# Fitting a Helical Minibinder to a Mixed Aromatic and Charged Sheet

A β-sheet face that mixes oily and charged side chains sets a binder two problems at once. It must cover the greasy patches and also give each charge a suitable partner. The target here is a TfoX family protein from Neisseriales, possibly one domain of it.

Target sequence: MSRDNGFKEYILNDVLVHLGNIRARAMFSGYGIYWHDAFVALIAEGELYAKANADLKVKYSALGCHPFSYAKSDGKITEMNYMSVDEASLEDPRMIKARFEEALDVALQAPKKPSRKINKKPKLK

At the site, M27, Y34, F39 and Y82 offer hydrophobic and aromatic surface, R23, R25 and K51 carry positive charge, and D37 carries negative charge. Nearby, the strand from S69 to K72 exposes backbone that can hydrogen-bond.

The binder is a 64-residue minibinder: a short N-terminal segment followed by two helices.

Starting binder sequence: SFVLSEAKMEEFMKRMKQLYIKFDRELEEMEESGKASPKEIRQARADVNFAREMYEEIKEALNQ

Computed backbone of the complex, before any changes:
């Protein structure tokens, strides 16, 4: 389960090598991927998932991709808004760039919530 | 296809909270030092925003 480092190197150094302004950050047991300083994809469990809205989820489900998902204790599956990236896209620089452009559009068009600190004590006056 | 358990999602949420705290502290230190470039500040702030947003997405998913 914690073998994502080698896959991360493959993604960053081979798959995404032609895209400028890519950064990755370790998270939990995987990685978050930024393009142009926007979070657009994640690596988890040896797979790459790109940010996807509802239309993109339909499109990529039809191509055999699957969402990043979790199972509730009652057995219900809840989907997150990230879709796996197919092997053909990983091997074709034009396809992966187009996929990341779609993910970037989703990231830039999402409604922004007001910033606030989580569990931070107020500073004394 | 991969499906996380609820227990793994709860652990993920907690780890993203820890990551947010780390990134927020690092950004605060950069800002207080006065030595960070505008690019470094922008990137550190993107890291804080990523961690907060992911934490909130997971929290909302767990409340569904």

Its L4 pairs backbone to backbone with target S69 and A71. Helix 1 runs past M27 and F28, while helix 2 brings F50 to the aromatic patch and D47 to the two arginines. Structures and binding effects alike are computed estimates, and no experiment has yet tested them.

## 1. F2H and V3M in the N-terminal segment

The first mutant changes two neighbors. Binder F2 lies against target E45 and F68, and V3 against S69, Y70 and A71. F2H swaps an aromatic ring for a smaller polar one; V3M lengthens an aliphatic side chain.

The mutant scores level with the starting binder, which stays the working design. H2 now hydrogen-bonds to E47, and M3 reaches A71 and I77. Perhaps the new contacts offset the lost ones, since L4 also gives up Y70.

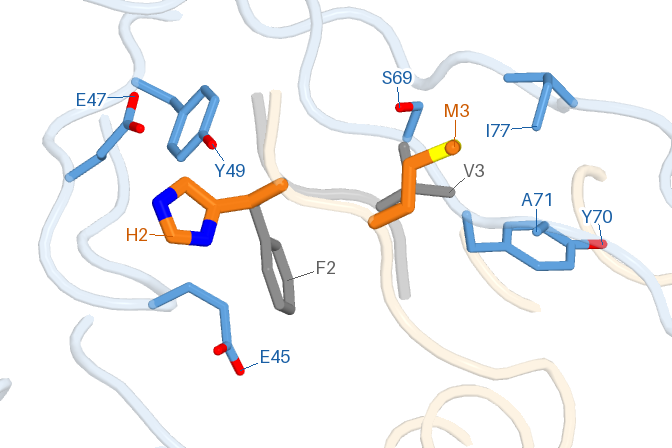
Close-up of F2H and V3M, with the old side chains in gray, the new ones in orange and target residues including E45, E47, Y70 and I77 in blue. The close-ups each come from a single predicted structure, whose polar contacts are dashed; a bond that most other predictions lack is treated as absent in the text.

## 2. E6R and F12L on helix 1

E6 sits at the start of helix 1, lying along Y70 and K72 and hydrogen-bonding to S73, while its backbone pairs with A71. F12, farther along, covers M27 and F68. E6R reverses a charge; F12L replaces an aromatic ring with a smaller aliphatic group.

In silico, this mutant neither outperforms nor underperforms the working design, which is kept. R6 holds on to Y70 alone, by contact and a hydrogen bond, and L12 only grazes M27. So many lost contacts would suggest a penalty, and the model doesn't show why none appears.

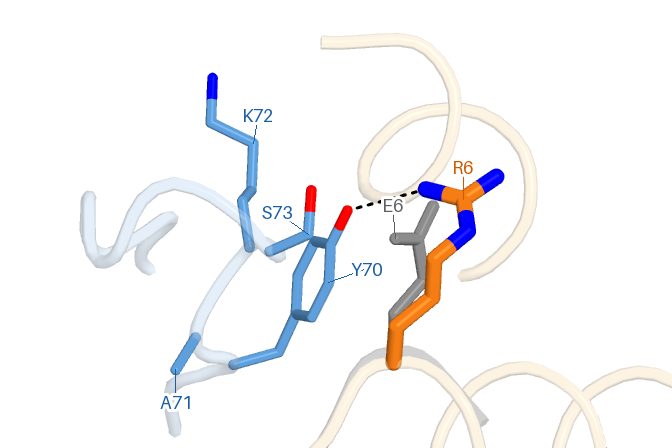
Close-up of E6R near target residues Y70, A71, K72 and S73.

## 3. V3Y and S5L beside the target strand

V3 returns, this time as tyrosine, still facing S69, Y70 and A71. Its partner mutation, S5L, puts a larger hydrophobic group where serine makes only light contact with Y70 and A71.

The mutant comes out behind in the prediction, so V3 and S5 stay. Y3 keeps just a marginal touch on A71, and L5 gains nothing over serine. The bulk of tyrosine may fit poorly beside this strand, though the two mutations are not separated.

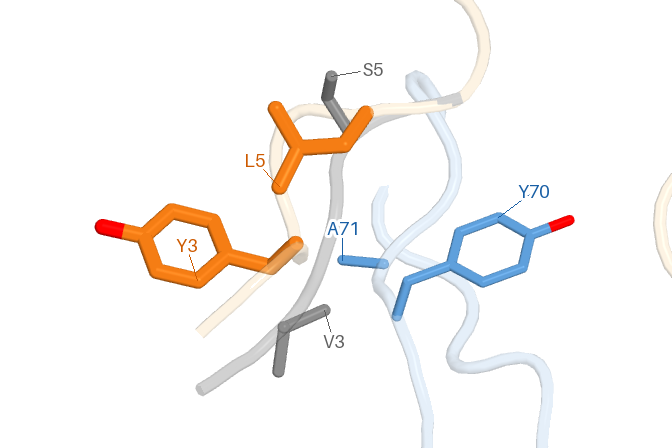
Close-up of V3Y and S5L near target residues Y70 and A71, with the old binder laid onto the new pose.

## 4. R42Q and Y55W on helix 2

R42 forms a salt bridge with target D37. Y55 has only slight contact with I118. R42Q removes the positive charge but keeps a polar group; Y55W enlarges the aromatic ring.

By the score the mutant is neither superior nor inferior, and the working design stands. Q42 still reaches D37 through a hydrogen bond, which may make up for the missing charge. W55 finds no lasting contact with the target.

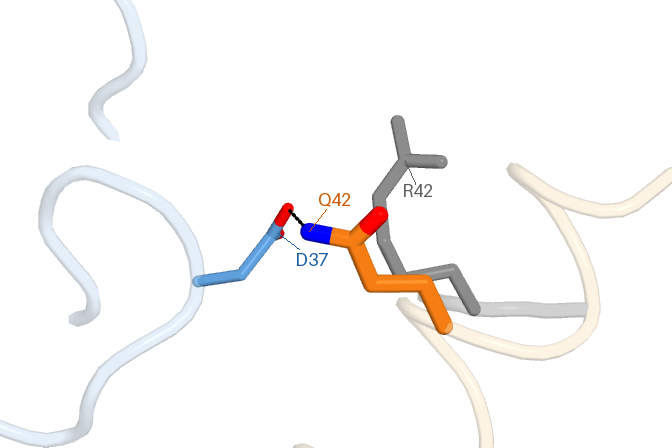
Close-up of R42Q near target residue D37.

## 5. Y20W and A61Y on opposite helices

Y20, on helix 1, touches K117 and I118 and hydrogen-bonds to the backbone of I118. A61, near the end of helix 2, uses its own backbone to hydrogen-bond to Y70. Y20W gives up the hydroxyl, and A61Y adds a large polar aromatic side chain.

This mutant underperforms in silico and is set aside. Y61 gains many contacts, with Y70, T78, E79, M80 and N81, yet W20 loses its hydrogen bond, E6 leaves Y70 and F12 leaves F68. More contact at one position evidently need not mean stronger predicted binding overall.

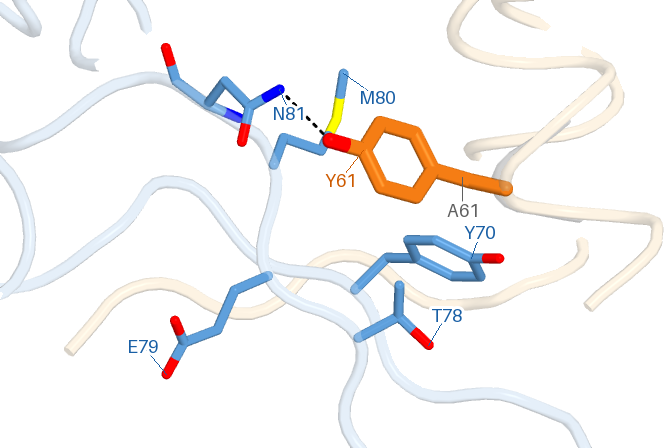
Close-up of A61Y near target residues Y70, T78, E79, M80 and N81.

## 6. K8E and F23W on helix 1

K8 barely meets target F28, and F23 lies over R25. K8E reverses a charge at the edge of the interface, while F23W offers R25 a broader aromatic surface.

The mutant comes out ahead in the prediction, and both mutations enter the working design. The listed contacts are the same as before: W23 on R25, E8 only brushing F28. A larger aromatic face against the arginine is a plausible reason, but K8E came along and its share is unknown.

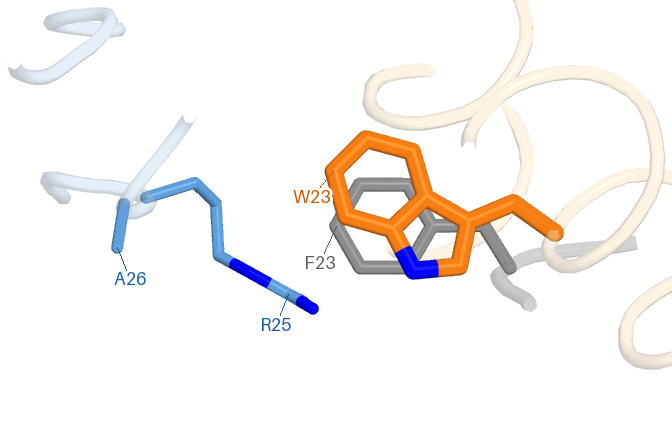
Close-up of F23W near target residues R25 and A26.

## 7. M54V and Q64D toward the end of helix 2

In the working design, which now carries E8 and W23, M54 rests on F39. Q64, in the C-terminal loop, hydrogen-bonds to K72 through its backbone. M54V shortens a flexible hydrophobic side chain; Q64D introduces a negative charge.

By the score this mutant is inferior, and M54 and Q64 remain. V54 still meets F39 and the backbone bond of residue 64 survives, so the contacts don't settle the matter. Valine's smaller size may leave F39 less well covered.

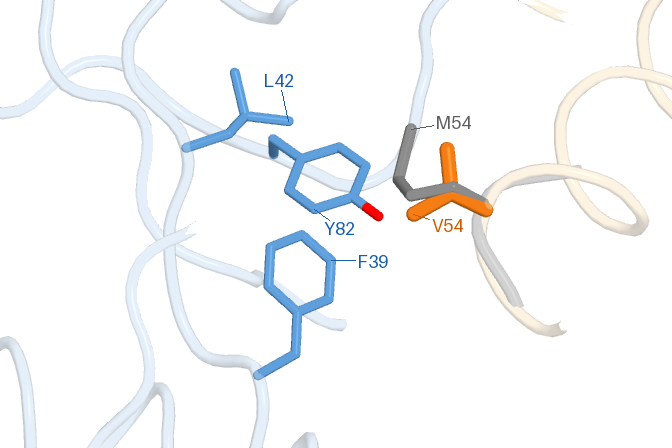
Close-up of M54V near target residues F39, L42 and Y82.

## 8. Q43E and F50N facing the sheet

Q43 lies against R23. F50 fills the patch formed by M27, G32, Y34 and F39. Q43E adds a negative charge, and F50N puts a small polar group in place of a large hydrophobic one.

The mutant comes out behind in the prediction and is not carried forward. N50 keeps Y34 and F39 but loses M27 and G32, a likely cost on such a greasy patch. E43 still touches R23 but also sits near D37, a like charge, so either mutation could contribute.

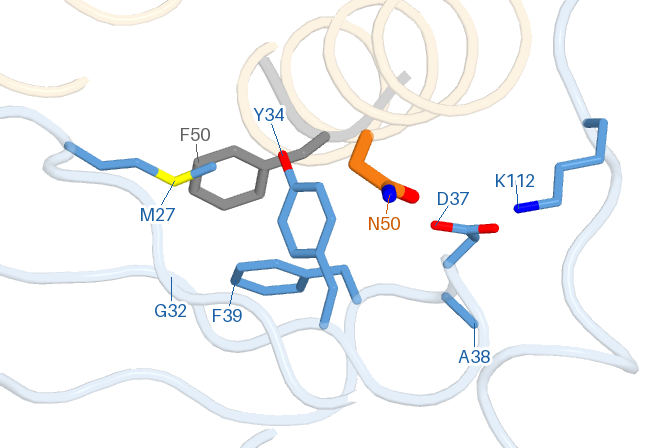
Close-up of F50N near target residues including M27, G32, Y34 and F39.

## 9. A46L and D47E at the arginine pair

A46 fits against Y34 and D37. Next to it, D47 forms salt bridges with both R23 and R25 and hydrogen-bonds to Y34. A46L adds bulk, while D47E keeps the charge on a longer side chain.

The mutant underperforms in silico by a large margin, and the working design is unchanged. E47 retains both salt bridges but not the hydrogen bond to Y34, and L46 no longer lies against that tyrosine. Extra size in this close-fitting region is the probable trouble, whichever residue contributes more.

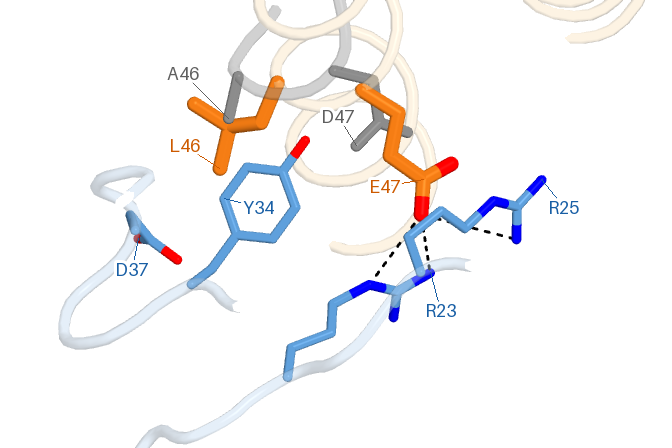
Close-up of A46L and D47E near target residues R23, R25, Y34 and D37.

## 10. R52Y and E57D along helix 2

R52 touches P114, and E57 hydrogen-bonds to Y82 while lying against it. R52Y trades a positive charge for an aromatic ring; E57D shortens an acid without changing its charge.

The result is a tie by the score, so R52 and E57 stay. Y52 moves to K113, and D57 keeps the hydrogen bond to Y82. Preserving that polar link may be why the shorter acid is tolerated.

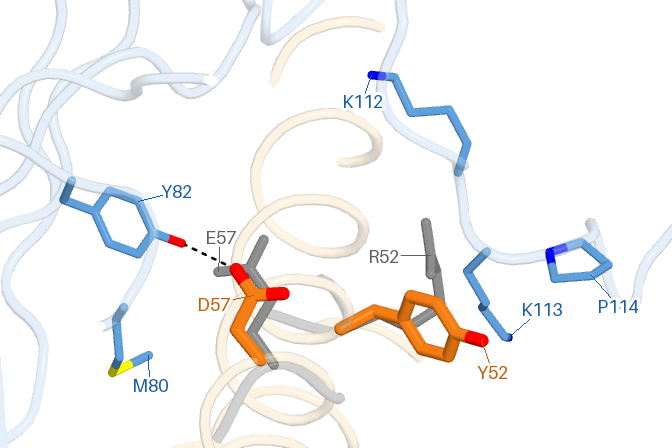
Close-up of R52Y and E57D near target residues including Y82, K113 and P114.

## 11. E28T and D47E on the two helices

D47E is tried again, now without A46L. Its new partner, E28T, removes an acid that forms salt bridges with K120 and K123. D47 still bridges R23 and R25 and hydrogen-bonds to Y34.

This mutant is inferior by the score, and both acids are retained. T28 hydrogen-bonds to R116 instead of pairing with the lysines. E47 again keeps its arginines and loses the hydrogen bond to Y34. That loss may matter, but so may the charge removed at position 28.

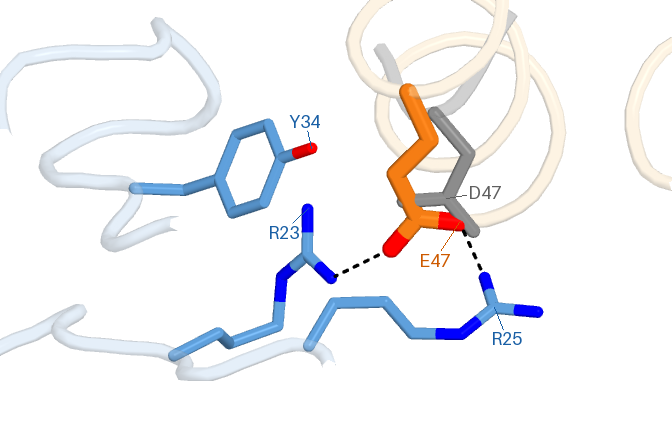
Close-up of D47E near target residues R23, R25 and Y34.

## 12. R42K and L62W on helix 2

R42 pairs with D37, and L62 covers Y70 near the helix's end. R42K preserves the positive charge; L62W exchanges a compact aliphatic group for a large aromatic one.

In the prediction the mutant comes out behind, leaving the working design as it was. K42 keeps its salt bridge and W62 stays on Y70, even adding a backbone hydrogen bond. Elsewhere, E6 loses contact with Y70 and A46 with D37. Tryptophan's bulk may disturb its surroundings, though that is only an inference.

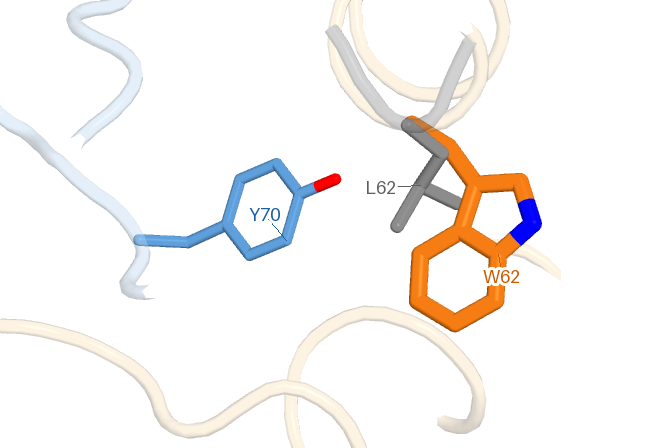
Close-up of L62W near target residue Y70.

## 13. M9E and D47T at two contact points

M9, on helix 1, rests on Y70 and M80. D47 keeps its place between the arginines and Y34. M9E puts a charge where a hydrophobic group sat, and D47T takes a charge away.

The mutant underperforms in silico by a wide margin and is dropped. The model finds no dependable placement for it, so new contacts can't be read. Both changes run against the local chemistry, charge against hydrophobic surface and neutrality beside two arginines, but their effects can't be divided.

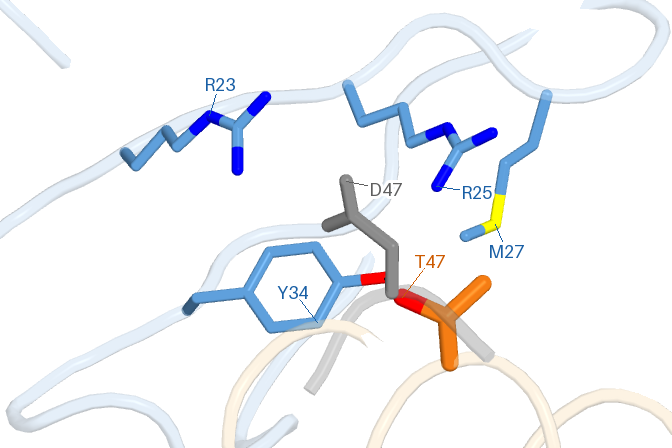
Close-up of D47T near target residues R23, R25, M27 and Y34.

## 14. S1D and E11D near the N-terminus

S1 touches H66, and E11 lies against F28. S1D adds a negative charge, whereas E11D only shortens an acid.

By the score the mutant is inferior, and S1 and E11 remain. D1 still meets H66 and D11 still meets F28. The small losses elsewhere, including F50's contact with G32, don't clearly explain the result.

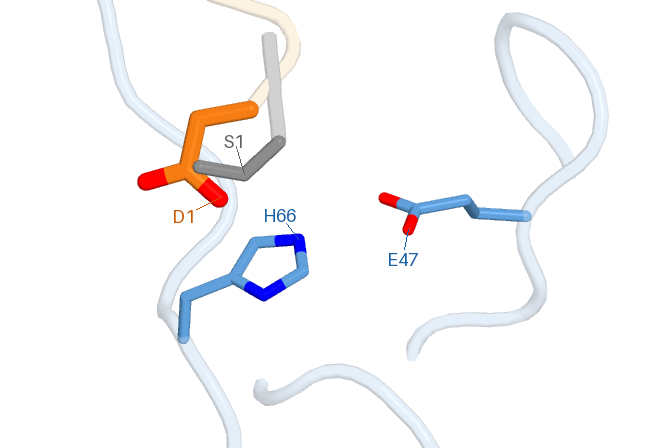
Close-up of S1D near target residues E47 and H66.

## 15. F50M and E57D on helix 2

F50 covers M27, G32, Y34 and F39; E57 hydrogen-bonds to Y82 and lies against it. F50M replaces a rigid ring with a flexible hydrophobic chain, and E57D returns with this new partner.

The mutant outperforms the working design in silico, and both mutations are carried forward. M50 keeps M27, Y34 and F39 while leaving G32, and D57 still hydrogen-bonds to Y82. Methionine's flexibility may suit the uneven patch, but the pair shares the credit.

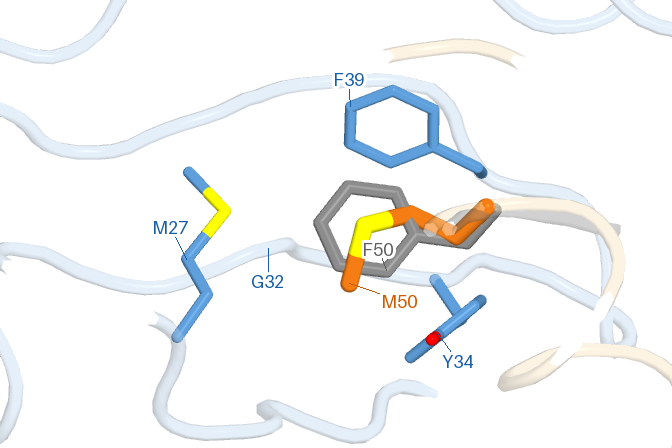
Close-up of F50M near target residues M27, G32, Y34 and F39.

## 16. M9L and R45D on the two helices

M9 spans Y70 and M80, while R45 has no lasting target contact. M9L keeps the position hydrophobic but changes its shape; R45D reverses a charge.

This mutant comes out behind in the prediction, so M9 and R45 stay. D45 gains a salt bridge with R116, yet L9 loses M80 and E6 loses Y70. Leucine's shorter reach may explain the lost M80 contact.

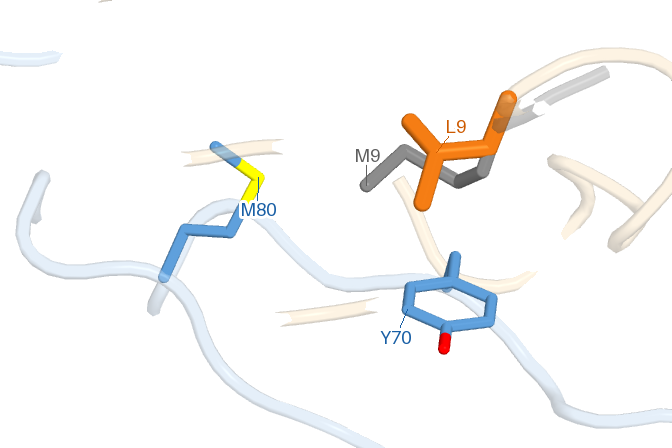
Close-up of M9L near target residues Y70 and M80.

## The best design and what the site wants

The overall best is the working design after the fifteenth mutant, carrying K8E, F23W, F50M and E57D. It is predicted to be far better than the starting binder.

Final binder sequence: SFVLSEAEMEEFMKRMKQLYIKWDRELEEMEESGKASPKEIRQARADVNMAREMYEDIKEALNQ

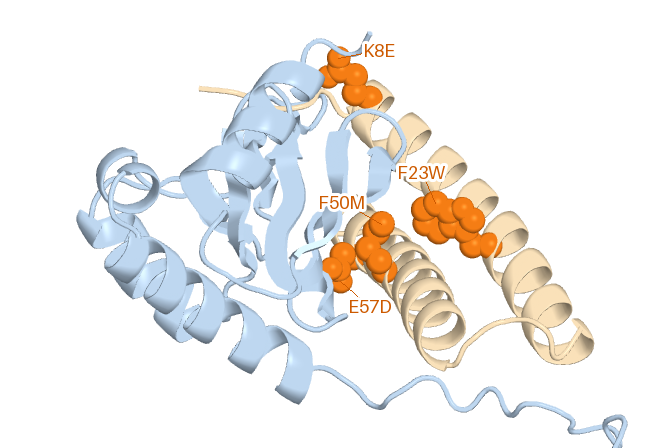
The whole final complex, with the target in pale blue, the binder in pale orange and the side chains that differ from the start as orange spheres.

The predictions favor a hydrophobic core at binder positions 50 and 54, covering target M27, Y34 and F39. Methionine serves at both; asparagine at 50 and valine at 54 each belonged to a weaker pair. Beside this core, aspartate at 47 answers R23 and R25 and also reaches Y34. Glutamate and threonine there appeared only in mutants that fell behind, always with a partner mutation. A small residue at 46 seems prudent next to it.

At position 23, a broad aromatic side chain over R25 is favored, with the doubt that K8E accompanied it. Position 57 suits an acid that can hydrogen-bond to Y82, and either length is workable. At 42, a group that can reach D37 is enough: glutamine was tolerated, and lysine's poorer showing came alongside L62W.

Around Y70, the predictions favor M9 and L62 as they are, and the backbone pairing of L4 with S69 and A71 is worth preserving. What to avoid, with due caution because the mutations came in pairs, is charge at position 9, added bulk at 3, 61 or 62, and a negative charge at 43, close to D37. A new contact is no guarantee of a better predicted binder; it has to come without disturbing the others.